The target is a bacterial acyl-CoA thioesterase.

Target sequence: MSTLGEHPSRASVRLERRIEWADTDASGHWHNTAALRLVEWAERILLDRLGLLEDSYGRMPRVHITVDFRLPLRFNELAEIVLEVAEVGRTSVTYRADISRSSEICAQLRFVAVLRDEHGRPTKWSDETRRLLMTAGPQPPALLDA

Starting binder: GLLAVITIVFSAPNAYSAFEAVDSLVQKLFYDKGYSVRVEMDFDEYLKNEDDPDGVFDEDVDVDVTVKVYVFDRDDN

Folding the sequences together gives this model.
């Protein structure tokens, strides 16, 4: 089951997305790359809400990704995505995410990114950024019809 | 239960390229065969190095990716 919410003070965000034809193969079945795209949209929203997007954009390559595909998603279903910060290392952040339909988990993700400076080298989180990731809690959601 | 693990090592410029490379396999296993599927990707060790100042990210350079595709019976989800 889900491991989200274990540390409720962690920065997090929730969004809704209708599965579109562009997310699916010809049979209306969701592509595995669509899962990554959705959680990266959630990450972008989270970072923007924390005021971190401009300083982090393009500077957080992924070093690890795990996706568990549990239940199918199809064209026109309403997906809910919840993304949270699970761990913050010295230069890294670990996210966990659930993608759900009608309260059933369809995919679960964990991914690790490392912050790089302008020269491509790992760089430490500032104390303020670390505090935001660790303690800013749930951010305003991005829901359909909201 | 776990039925199989498929390990693939190749070069890719980013996570999307790596996911695209295994998309048809994952689609077949998950939708056609009805398994639960885990895709696990680890990118070159130098990208993971928090403490190594020589671990430089260069978006123009492909990195070695280890992809593991784990196959489970659907009933185990």
């Amino acid at each position: 089951m889900s491991t989200l919410g274990e540390h409720p003070s962690r920065a997090s965000v929730r969004l809704e997305r209708r599965i579109e034809w562009a997310d699916t193969d010809a049979s209306g079945h969701w592509h595995n790359t669509a899962a990554l795209r959705l959680v990266e949209w959630a990450e972008r929203i989270l970072l923007d809400r924390l005021g971190l997007l401009e300083d982090s954009y393009g500077r957080m390559p992924r070093v690890h990704i795990t996706v568990d595909f549990r239940l199918p998603l199809r064209f026109n279903e309403l997906a809910e995505i919840v993304l949270e910060v699970a761990e913050v290392g010295r230069t890294s952040v670990t996210y966990r995410a659930d993608i759900s339909r009608s309260s059933e988990i369809c995919a679960q993700l964990r991914f690790v990114a490392v912050l790089r400076d302008e020269h491509g080298r790992p760089t430490k989180w500032s104390d303020e950024t670390r505090r935001l990731l660790m303690t800013a809690g749930p951010q305003p959601p991005a829901l359909l019809d909201a | 239960g776990l039925l199989a693990v498929i390990t693939i090592v190749f070069s890719a410029p980013n996570a999307y390229s790596a996911f695209e490379a295994v998309d048809s396999l994952v689609q077949k296993l998950f939708y056609d065969k009805g398994y639960s599927v885990r895709v696990e990707m680890d990118f070159d060790e130098y990208l993971k190095n928090e403490d190594d100042p020589d671990g430089v990210f260069d978006e123009d350079v492909d990195v070695d990716v280890t992809v593991k595709v784990y196959v489970f019976d659907r009933d185990d989800n």

All structures and outcomes here were computed, and none was tested experimentally.

## Variant 1

The starting binder, our first reference, received A to F at position 15 and R to M at position 38. A15, in the first helix, had grazed target L36 and I65; R38, in the second strand, had packed on target T66 and formed a salt bridge with target D68.

With these mutations in place, predicted binding was far worse. F15 reached target L36, E40, R62 and I65, but binder F19 lost target I65, and M38 touched target D68 without pairing with its charge. Crowding and the missing salt bridge may both have contributed.

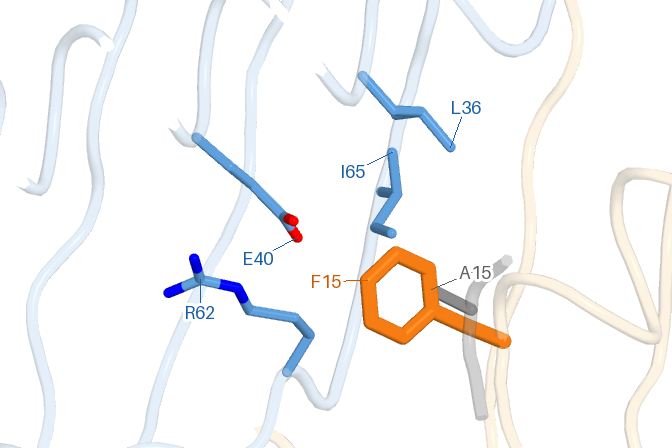
A to F at position 15 (old side chain gray, new orange), with target L36, E40, R62 and I65 in blue. Throughout, dashed lines are the polar contacts of just the one model drawn; a bond that most other predictions lack is treated as absent in the text.

## Variant 2

Next came K to L at position 48, in the second helix, and F to M at position 57, in the following loop. K48 had rested on target V63, and F57 on target P61, R116 and G120, with a backbone hydrogen bond to the last.

One would expect this variant to bind about as tightly as the reference. Both new residues only brushed the target around G120, suggesting that the lost contacts were dispensable.

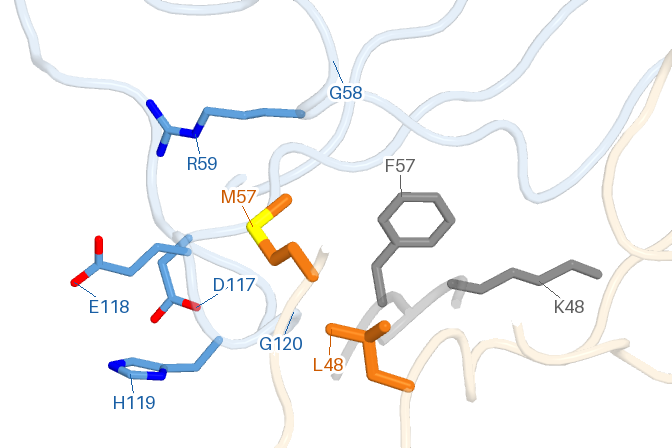
F to M at position 57 and K to L at position 48 near target H119 and G120, with the old binder overlaid on the new pose.

## Variant 3

This variant combined F to Y at position 30, N to P at position 49 and F to L at position 57. F30, in the first helix, had covered target F69 through P72, N49 had skimmed target P122, and F57 had lain against target P61, R116 and G120.

Computed binding went down. Y30 added hydrogen bonds to the backbone of target R70 and L71, P49 packed on target P122, and L57 made little contact. Proline may have strained the second helix, and binder D51 lost its salt bridge to target R90, but no single cause was isolated.

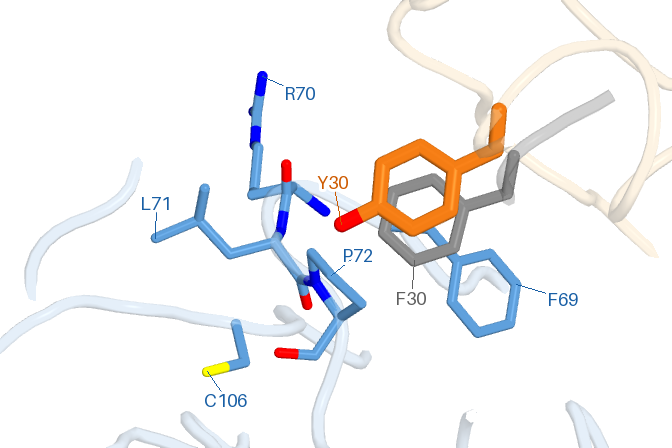
F to Y at position 30, beside target F69, R70, L71 and P72.

## Variant 4

The mutations were E to Q at position 40, where the strand residue had packed on target H64, and F to E at position 57, replacing the ring beside target P61 and R116.

The resulting binder was predicted to bind much as before. Q40 kept the histidine contact, while E57 had no lasting partner. Apparently neither the charge nor the ring was essential.

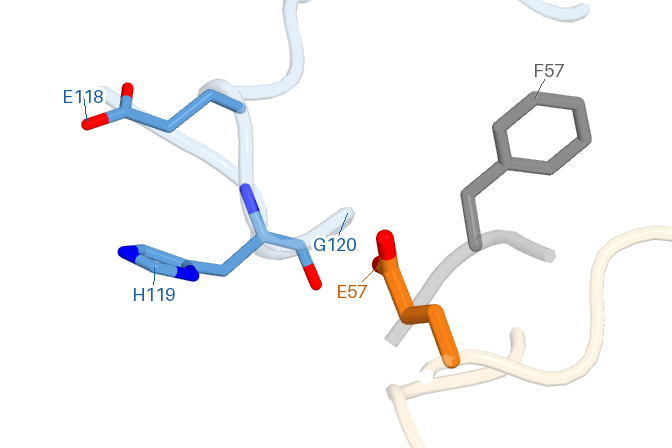
F to E at position 57 near target E118, H119 and G120, with the old binder overlaid on the new pose.

## Variant 5

Here the changes were M to Q at position 41, D to E at position 52 and D to N at position 76. M41 had paired its backbone with target I65, D52 had grazed target P122, and D76 had no steady contact.

Weaker binding would be expected of this variant. Q41 preserved the pairing, E52 took over the target R90 salt bridge from binder D51, and N76 stayed unengaged. A polar amide may suit the greasy surroundings of target I65 poorly, though binder Q27 and Y31 also lost hydrogen bonds.

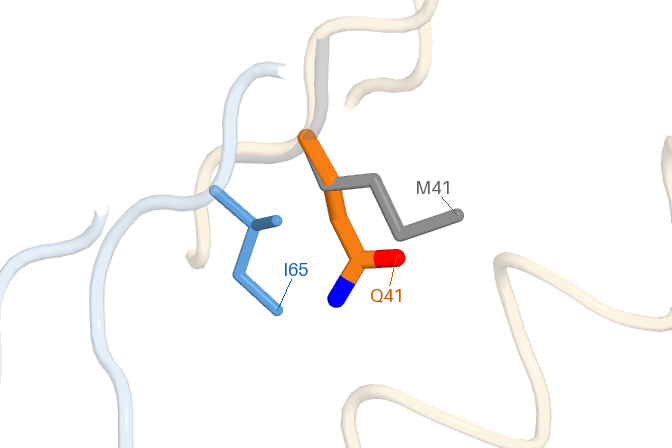
M to Q at position 41, opposite target I65.

## Variant 6

E to I at position 40 came with Y to H at position 46. E40 had leaned on target H64, while Y46, in the second helix, had scarcely reached target R116.

Modelled binding stayed put. I40 packed on target T66 instead, and H46 found no partner. Isoleucine suits a strand, and the tyrosine probably had little to lose.

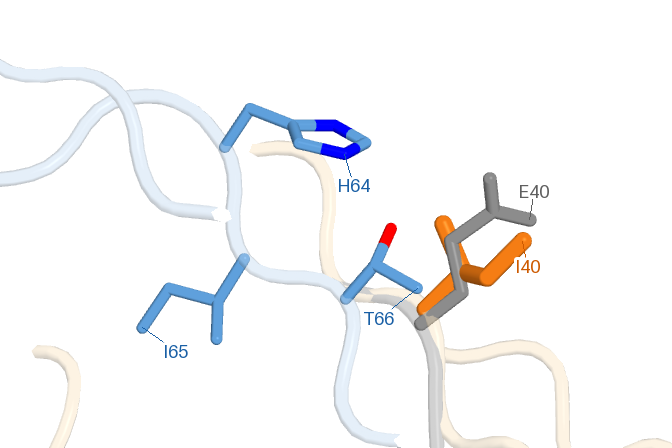
E to I at position 40, facing target H64, I65 and T66.

## Variant 7

Two loop mutations followed, G to D at position 55 and F to Y at position 57. The G55 backbone had hydrogen-bonded to target R116, and F57 had packed on target P61, R116 and G120.

With both in place, predicted binding was essentially unchanged. Y57 reproduced the old contacts, and D55 added a salt bridge to target R116, perhaps worth little because water competes for charges on loops.

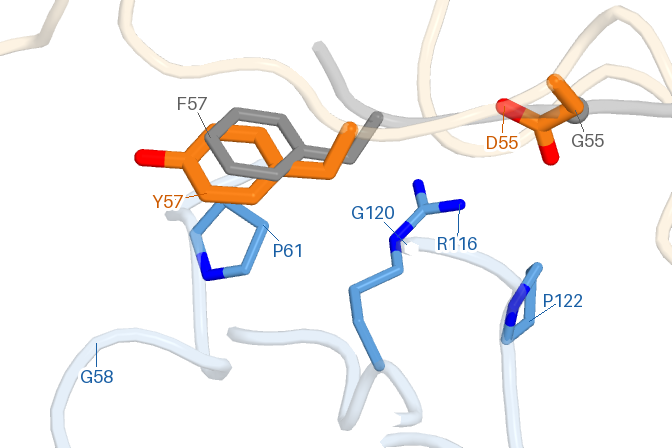
G to D at position 55 and F to Y at position 57, near target P61, R116 and G120.

## Variant 8

This variant carried S to A at position 36 and R to A at position 38. S36, just before the second strand, had brushed target F69 and R70; R38 had supplied the salt bridge to target D68.

One would expect it to bind more weakly than the reference. A36 still grazed target F69, and A38 touched target D68 but could offer no charge. Both variants lacking R38 fared worse, implicating the salt bridge, although neither removed it alone.

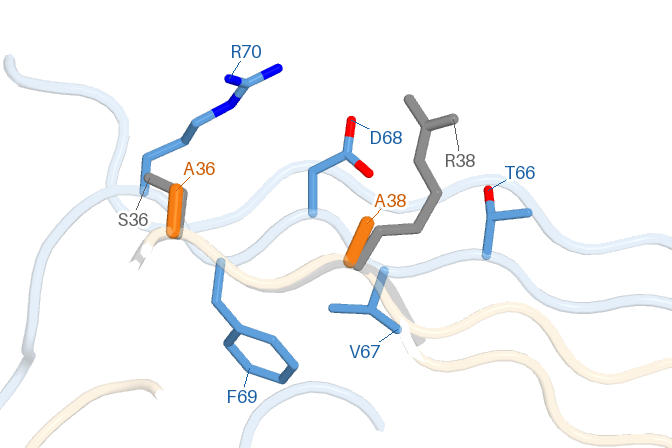
R to A at position 38 and S to A at position 36, along target T66 through R70.

## Variant 9

Y to L at position 46 accompanied E to K at position 50. Y46 had been marginally in contact with target R116, while the loop residue E50 had hydrogen-bonded to target R90, T91 and S92.

Predicted binding went up, and this became the reference. L46 packed on target V63; K50 lay against target S92 and V114, its backbone bonding to target T91. Binder F57 also gained target V114 and P122. Better coverage of this hydrophobic patch seems the likely explanation, with the credit undivided between the mutations.

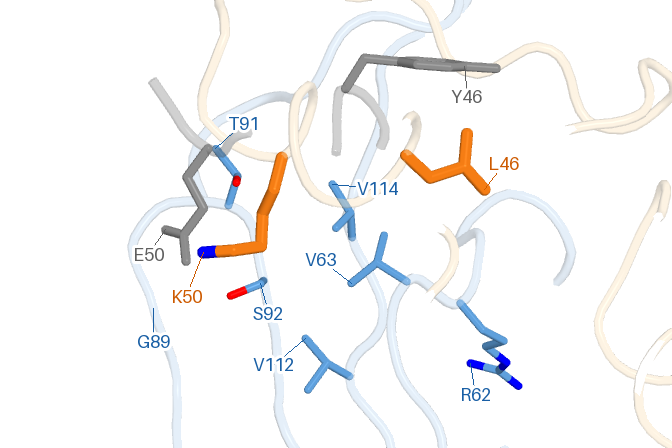
E to K at position 50 and Y to L at position 46, near target V63, T91, S92 and V114.

## Variant 10

The mutations were F to L at position 19, Y to T at position 31 and D to I at position 42. In the first helix, F19 had packed on target N32, I65 and V67, and Y31 on target H29 and P72, with hydrogen bonds to the target backbone. D42 had hydrogen-bonded to target H64.

Together they yielded better predicted binding, and all three were carried forward. L19 packed on target N32, T33 and L36, T31 kept only target H29, and I42 rested on target H64. Binder A15 now packed on target I65, and binder Y16 bonded to the target R37 backbone, so smaller side chains may have let the helix seat better.

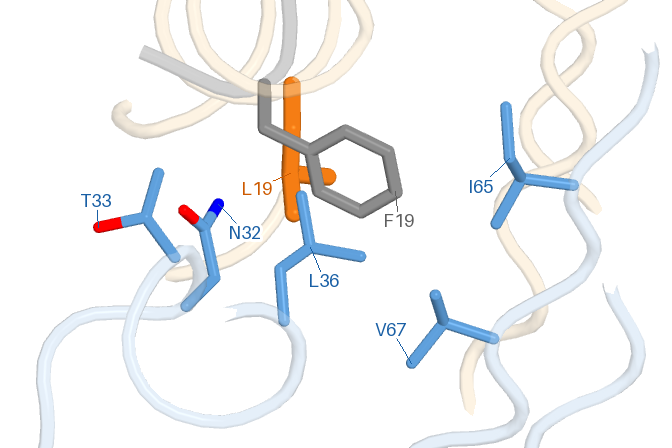
F to L at position 19, among target N32, T33, L36, I65 and V67.

## Variant 11

V to A at position 39 was paired with L to G at position 46. V39 had joined backbones with target V67 and packed on target F69, and L46 had covered target V63.

A looser hold than the reference's would be expected. A39 kept only the backbone pairing, G46 had no steady contact, and binder L47 also lost target V63. Stripping hydrophobic packing probably hurt, and glycine may have loosened the helix.

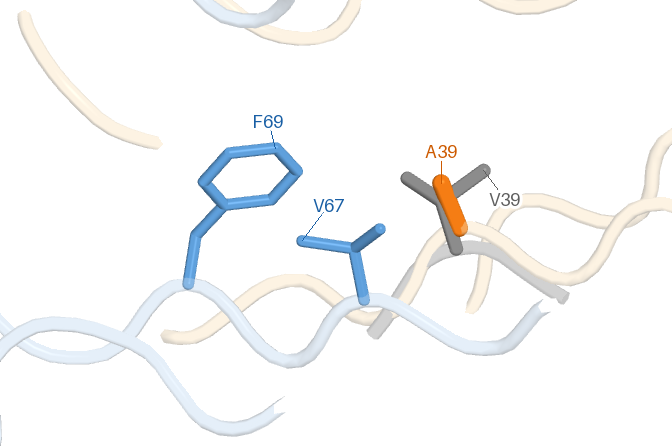
V to A at position 39, beside target V67 and F69.

## Variant 12

This variant brought Y to D at position 16, F to M at position 30 and E to G at position 40. Y16 had packed on target T33, L36, R37 and E40, hydrogen-bonding to the last two. F30 had covered target F69 through P72, and binder E40 had bonded to target H64.

Computed binding fell sharply. D16 and G40 hardly reached the target, whereas M30 retained most of the old packing. I suspect chiefly the lost tyrosine, whose replacement also put an acid near target E40, though glycine could have weakened the strand.

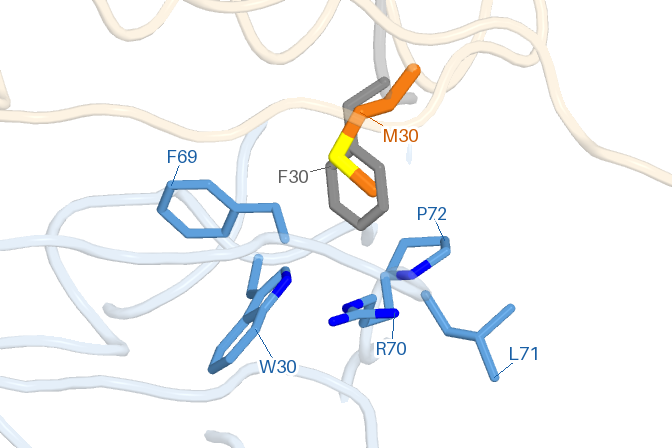
F to M at position 30, near target F69, R70, L71 and P72.

## Variant 13

Next were F to V at position 43 and K to R at position 50. F43 had paired its backbone with target V63 and packed on target V63 and I65; the K50 backbone had bonded to target T91.

With these substitutions, the binder was predicted to bind worse. Both backbone interactions survived and R50 touched target S92, but V43 no longer reached target I65. The shorter side chain plausibly left a hydrophobic gap.

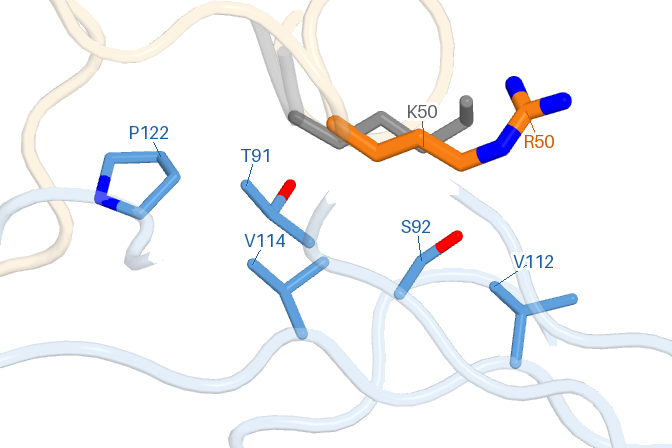
K to R at position 50, near target T91, S92 and V114.

## Variant 14

K to M at position 50 came with E to W at position 59. K50 had held target T91 through its backbone, and the loop residue E59 had formed salt bridges with target R59 and R116.

One would expect binding comparable to the reference. M50 kept the backbone bond and touched target V114, suggesting that positive charge was unnecessary there. W59 packed on target P61, R116 and G120, perhaps offsetting the lost salt bridges.

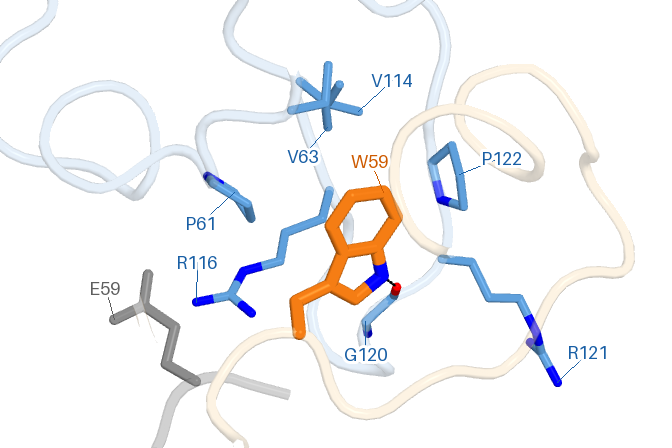
E to W at position 59 near target P61, R116 and G120, with the old binder overlaid on the new pose.

## Variant 15

The changes were F to N at position 30 and G to Y at position 55. F30 had spanned target F69 through P72, while G55 had skimmed target G120, R121 and P122.

Modelled binding rose, making this the reference. N30 packed on target F69 and hydrogen-bonded to the backbone of target F69 and R70, while binder L19 gained target F69 and binder T31 gained target P72. Y55 remained peripheral. Since Y30 had also bonded to this backbone without an overall gain, asparagine's compactness may have mattered, although its effect was not isolated.

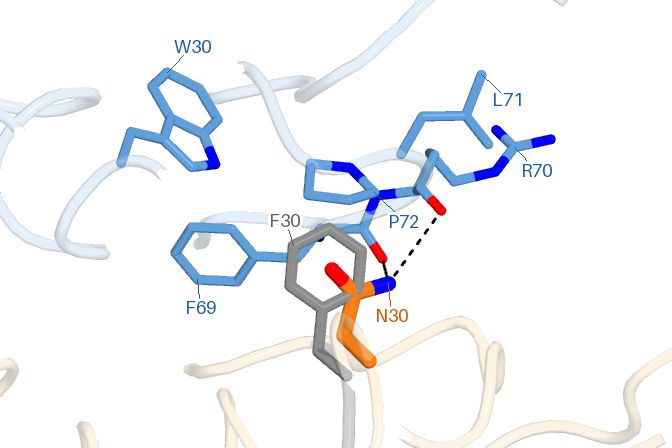
F to N at position 30, against target F69, R70, L71 and P72.

## Variant 16

In the first helix, D to E at position 23 joined Q to K at position 27. D23 had hydrogen-bonded to target N32, and Q27 to target D25.

With these in place, predicted binding was about the same. E23 bonded to target H31 instead, and K27 formed a salt bridge with target D25, apparently an even exchange of polar contacts.

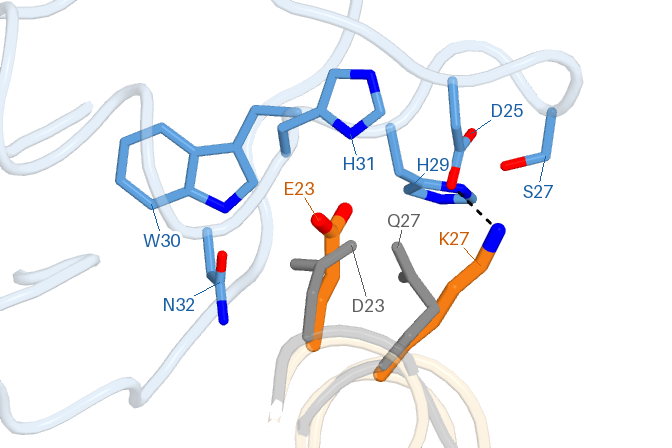
D to E at position 23 and Q to K at position 27, near target D25, H31 and N32.

## What the target wants

The best design was variant 15, which retained the mutations of variants 9 and 10 and was predicted to bind far better than the start.

Final binder: GLLAVITIVFSAPNAYSALEAVDSLVQKLNTDKGYSVRVEMIFDELLKNKDDPDYVFDEDVDVDVTVKVYVFDRDDN

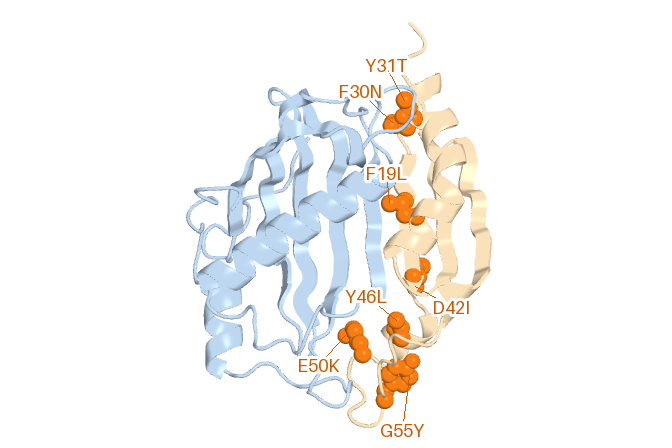
The final complex, with the target pale blue, the binder pale orange and side chains differing from the start as orange spheres.

The predictions favor a binder strand whose positions 37, 39, 41 and 43 pair with the backbone of target F69, V67, I65 and V63. They favor hydrophobic side chains at binder V39, M41, F43 and L46, and a positive charge at binder 38 facing target D68. On the first helix they favor Y16 against target L36, R37 and E40, with compact residues at A15, L19, N30 and T31. Binder positions 23, 27, 40, 55, 57 and 59 appeared more forgiving.

Since mutations always came in groups, these assignments remain inferences. The predictions argue against bulk at binder 15, removing Y16 or R38, trimming the hydrophobic side chains along the strand, and putting glycine or proline into the second helix.